# Nanobody mutations against a molybdopterin synthase sulfur carrier subunit

The target was the sulfur carrier subunit of molybdopterin synthase from Alphaproteobacteria, a small protein involved in molybdenum cofactor synthesis.

Target sequence: MKIIYFSWVRERIGINHEIINLPKDINNIEKLLDFLSHKGSGYKDALSNKKVLKFSVNFEFVDITHKIKNDDEIAIFPPVTGG

Starting nanobody (VHH) sequence: QVQLVESGGGLVQAGGSLRLSCTASGRTFDLVIIAWFRQAPGKERDRVSAIYWDFPRSWYHDSVKGRFTISRDNAKNTVYLQMNSLKPEDTAVYYCAASAPGGSSSSGYEKYWGQGTQVTVSS

This is the structural model for those sequences.
């Protein structure tokens, strides 16, 4: 699975993308965020407020309950800023 | 509000090439994914290609992979679709779509559409 981080999510995590092997018990975006949050303090800082984050799976925006698989490409965006 | 304007469609013989353009105006800071869709008569609108606005990755439908290339010029707020080795089955109205996270819909996402440009490939 490829994961891409944008804007302040990228800044807090410290990398712009990574490749992981998706654990079998992780089948939606919310569970993915919980898994990633345990990788370090920057991940926890960026991903703790799940309600404000936006997501895409294979270039389509989805909600946090969207099902995922290991060959998906995930993008994580901060909330839209005005102007 | 974002406005999208497609151009570059037309009539071309099979094996020929066309380059489509999609120019965005208005509140373009929030755009993150730009995509090309196409709709043939009597068919659903299908995604052809997509690109991130600010990360160097793109996606292609298997039916166009190796023939079509999506690219962008952020300074001009423009996304291109270079279409080579065109086939009669590529005949459709081509739409540009732009997506931004957020909005008032139940999905929390805003998607903006252009008017479409006709591509006709004759044998």

Residues are numbered sequentially along each chain, not by an antibody scheme. The target's site comprised strands and loops bearing hydrophobic I4, F6, F59, F61, A75 and F77, along with charged K2, K54, E60 and E73. All structures were computational models, and all binding outcomes were predicted from them rather than measured. Each round was compared with the reference, the best design up to that point.

## Round 1

Two CDR2 mutations, I to T at position 51 and Y to F at position 52, ranked worse than the starting design. Binder Y52 had packed against target I4, F6, F59, E73 and A75 while hydrogen-bonding to E73. Phenylalanine kept the hydrophobic contacts but, lacking the hydroxyl, lost E73. That may explain the decline, although position 51, which only grazed target F59, could also have contributed.

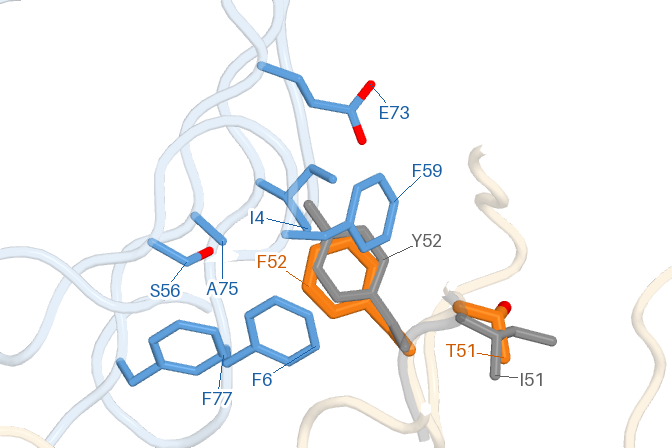
Y to F at position 52 and I to T at position 51 near target F6, F59 and E73, with old side chains gray, new ones orange and target residues blue. These views use one predicted model apiece and draw its polar contacts as dashes; the discussion ignores those that don't recur across predictions.

## Round 2

The calculation favored F to M at position 29 (CDR1) combined with G to S at position 102 (CDR3). Neither original residue had a steady target contact, nor did M29, but the backbone of S102 hydrogen-bonded to target K54. Binder I33 and P101 also gained packing against target F77, while Y109 lost contact with K54. The new contacts plausibly helped, though neither mutation was tested alone. Both entered the reference.

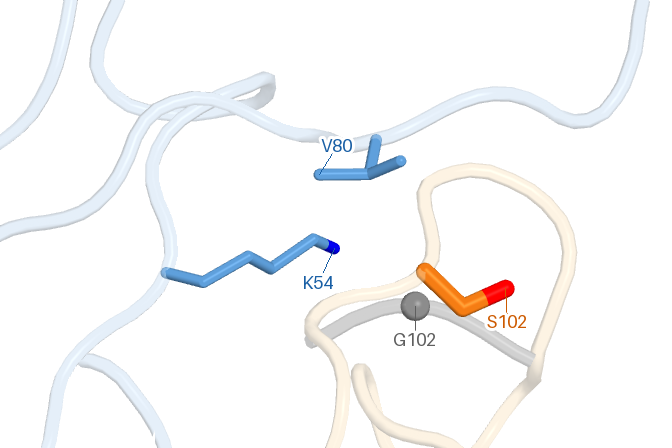
G to S at position 102, with target K54 and V80.

## Round 3

Y to H at position 52, with G to L at position 108 in CDR3, was predicted to diminish binding greatly. The smaller, more polar histidine retained only target F6 and F59, losing I4, A75 and the E73 hydrogen bond. L108 reached target V62 and D63, and binder S107 gained a backbone hydrogen bond to K54 as S102 lost its own. The depleted contacts at position 52 seemed the likelier cause.

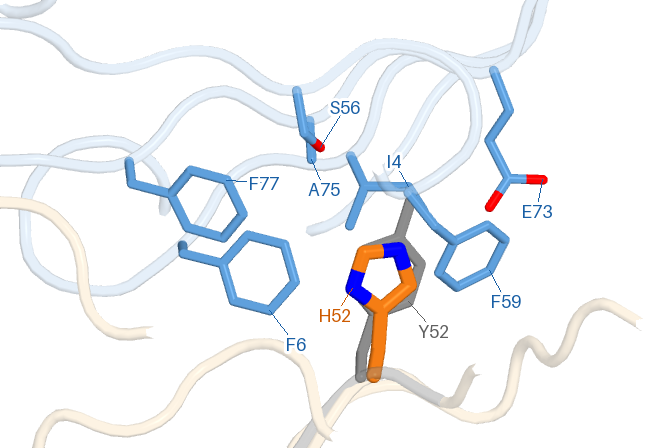
Y to H at position 52, with target I4, F6, F59 and E73.

## Round 4

Pairing Y to S at position 52 with G to S at position 108 ranked far worse. The complex could not be modeled reliably, so no new contacts could be assigned. Serine was presumably too small to cover the tyrosine's hydrophobic patch, though the two mutations were not separated.

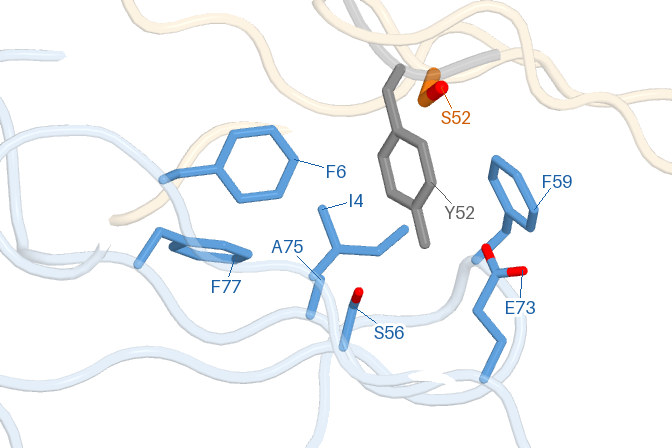
Y to S at position 52, with target I4, F6, F59 and E73.

## Round 5

I to L at position 51 was disfavored. Both isomers only brushed target F59, so the contacts offered no explanation. Position 51 evidently mattered in itself, which cautioned against blaming round 1 entirely on the missing hydroxyl.

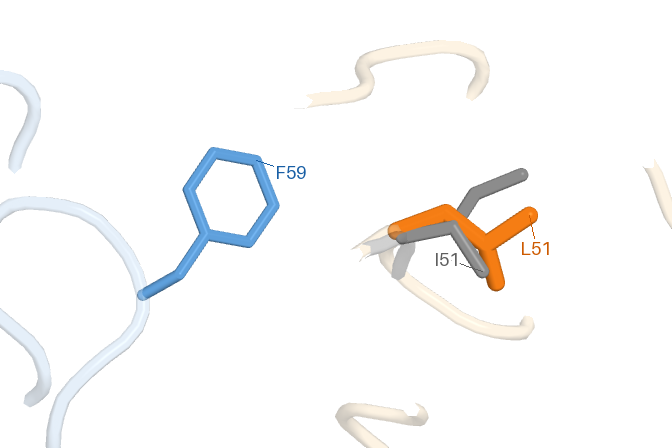
I to L at position 51, with target F59.

## Round 6

V to A at position 32, in CDR1, was predicted to boost binding and was carried forward. Alanine packed against target F61 and F77, just as valine had. The contacts did not account for the gain, though a lone methyl group may have fitted more easily against these rings.

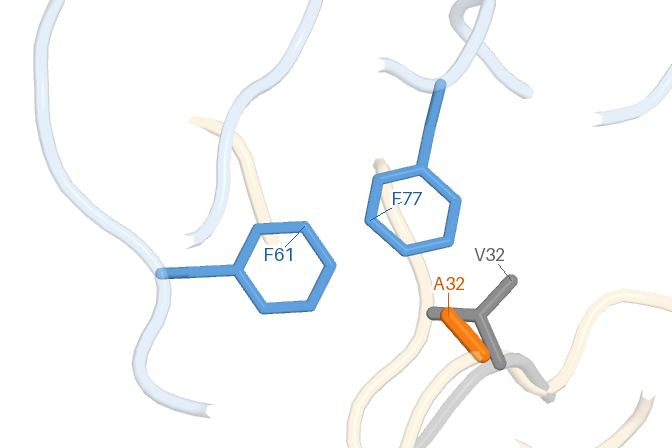
V to A at position 32, with target F61 and F77.

## Round 7

The ranking was essentially unchanged by S to P at position 105 in CDR3, and the reference stood. Neither residue engaged the target steadily. Neighboring binder S104 gained a backbone hydrogen bond to target K54, without evident benefit.

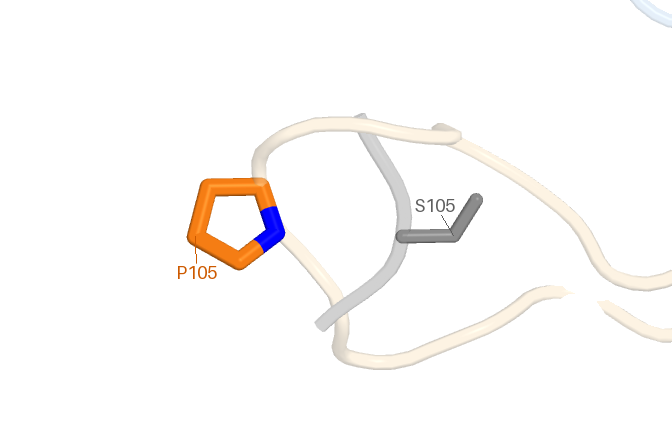
S to P at position 105, with the old binder laid onto the new pose and no target residue close enough to draw.

## Round 8

In CDR2, A to L at position 50 plus R to K at position 57 was strongly disfavored. Lysine preserved the salt bridge to target E73 but lost arginine's packing against K2 and E73. Leucine, like alanine, touched target F59, yet framework R47 lost its hydrogen bonds to the backbone of target N58 and F59. The bulkier leucine may have displaced R47, but either mutation could have been responsible.

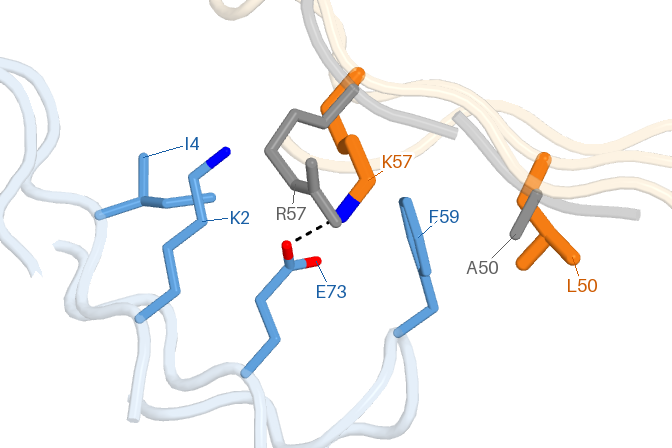
R to K at position 57 and A to L at position 50, with target K2, I4, F59 and E73.

## Round 9

Alone, Y to K at position 52 ranked far worse. No dependable binding arrangement emerged. Although lysine could in principle pair with target E73, its flexible, charged side chain was probably a poor substitute for a ring on a largely hydrophobic surface.

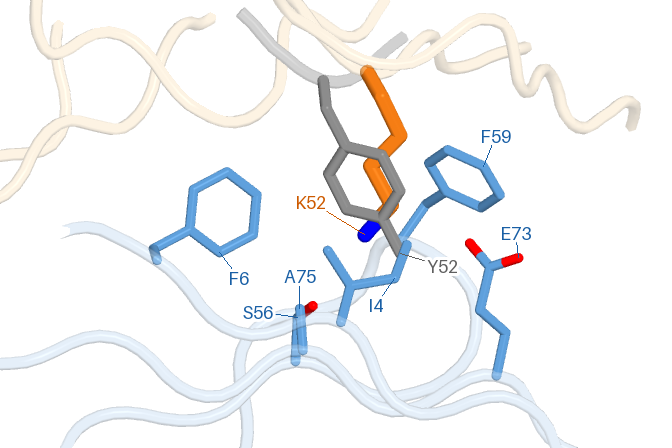
Y to K at position 52, with target I4, F6, F59 and E73.

## Round 10

F to M at position 55 and S to V at position 58, both in CDR2, were together predicted to diminish binding. Methionine kept target I4, F6 and N16 but lost H17, suggesting that the flat ring covered this area better. Position 58 had marginal contact with target F59 before and after, and its share was unresolved.

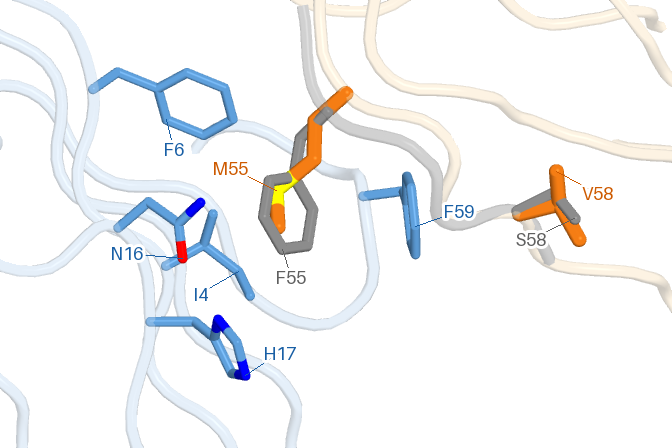
F to M at position 55 and S to V at position 58, with target I4, F6, N16, H17 and F59.

## Round 11

R to P at position 27 (CDR1) with Y to N at position 109 (CDR3) ranked about level, and neither was kept. Proline lost arginine's contact with the target's terminal G83, while asparagine still met F61. Binder P101 gained a backbone-to-backbone hydrogen bond with target V80. Either these changes were minor or they offset one another.

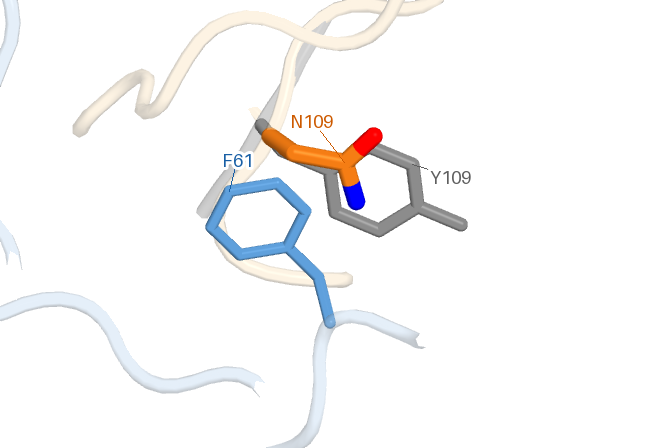
Y to N at position 109, with target F61.

## Round 12

The calculation was indifferent to R to Y at position 27, so arginine stayed. Both residues packed against target G83, suggesting that this contact did not depend on a positive charge.

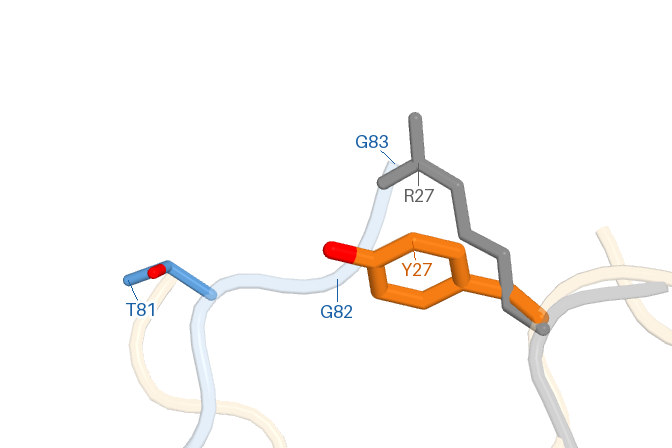
R to Y at position 27, with target T81, G82 and G83.

## Round 13

Two CDR3 mutations, S to Y at position 99 and G to L at position 108, ranked better and joined the reference. Tyrosine, like serine, contacted target F61, but offered an aromatic surface. Whereas glycine had only skimmed target K54, leucine packed against F61, V62 and D63. The backbones of binder S104 and S107 also hydrogen-bonded to K54, although R47 lost packing against target E60. Fuller burial of F61 plausibly helped, but neither mutation could be credited alone. Leucine's presence here further implicated histidine in round 3.

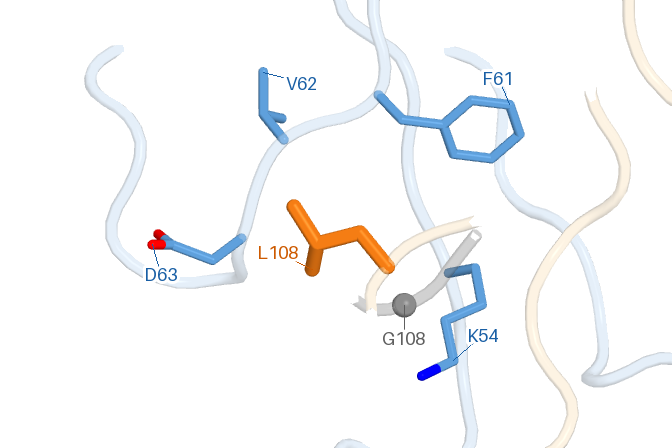
G to L at position 108, with target K54, F61, V62 and D63.

## Round 14

D to S at position 54, in CDR2, made little predicted difference and was not retained. Aspartate had packed against target F6 and formed a salt bridge with R10; serine lost the bridge and scarcely reached F6. The bridge apparently added little, as is common for solvent-exposed charge pairs.

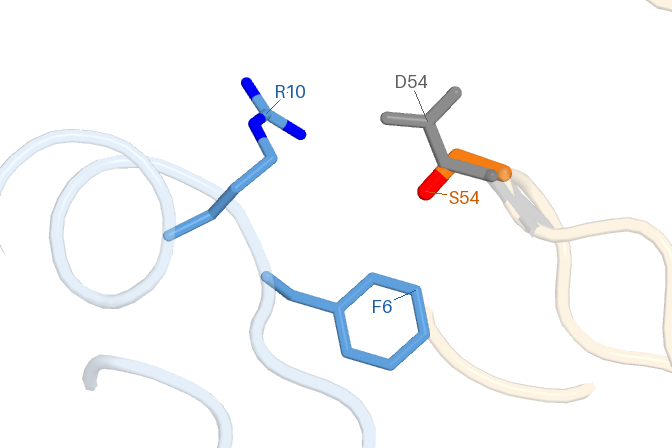
D to S at position 54, with target F6 and R10.

## Round 15

With S to Y at position 104 in CDR3, the ranking held steady, as did the reference. Both residues hydrogen-bonded to target K54 through their backbone, which probably made the side chain unimportant.

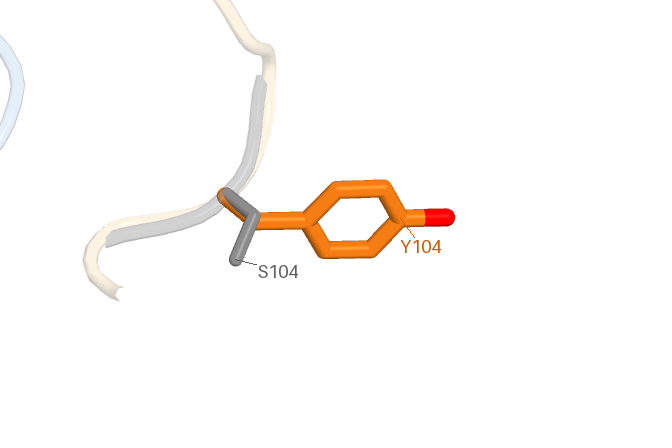
S to Y at position 104, with no target residue close enough to draw.

## Round 16

K to E at position 111, in CDR3, was neither favored nor disfavored and was not adopted. Neither residue contacted the target consistently, which likely explained why reversing the charge mattered so little.

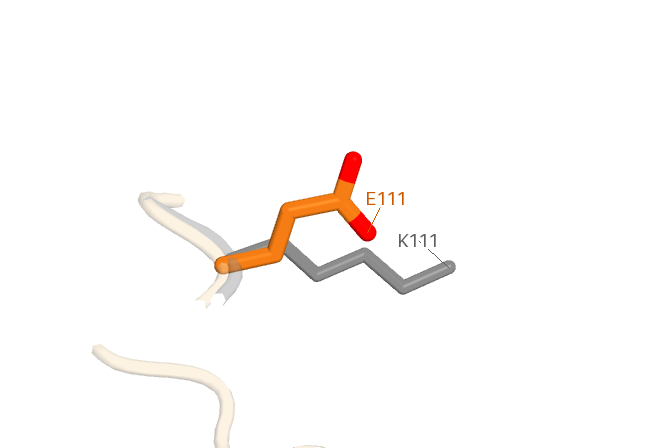
K to E at position 111, with no target residue close enough to draw.

## The final design and the target's preferences

The best design came from round 13 and carried M29, A32, Y99, S102 and L108. It ranked far better than the start, with a confidently modeled interface.

Final sequence: QVQLVESGGGLVQAGGSLRLSCTASGRTMDLAIIAWFRQAPGKERDRVSAIYWDFPRSWYHDSVKGRFTISRDNAKNTVYLQMNSLKPEDTAVYYCAAYAPSGSSSSLYEKYWGQGTQVTVSS

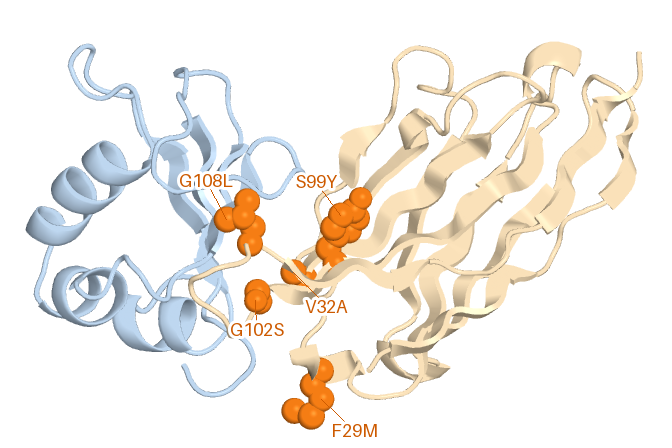
The final complex, with the target pale blue, the binder pale orange and side chains differing from the start as orange spheres.

The predictions favored an aromatic core in CDR2. Binder Y52 covered the hydrophobic patch around target I4, F6 and F59 while hydrogen-bonding to E73, and every design replacing it ranked worse. Beside it, the preferred designs kept aromatic F55, small A50, I51, and arginines at 47 and 57 paired with target E60 and E73, although evidence for positions 47, 50, 55 and 57 was indirect or came from paired mutations.

Around target F61, the calculation favored small A32 and the bulkier combination of Y99 and L108, with CDR3 backbone groups bonding to target K54. Binder positions 27, 54, 104, 105 and 111 tolerated the substitutions tried. The predictions argued against small or charged residues at 52, replacing I51 even conservatively, and changes that dislodge R47 from the target backbone.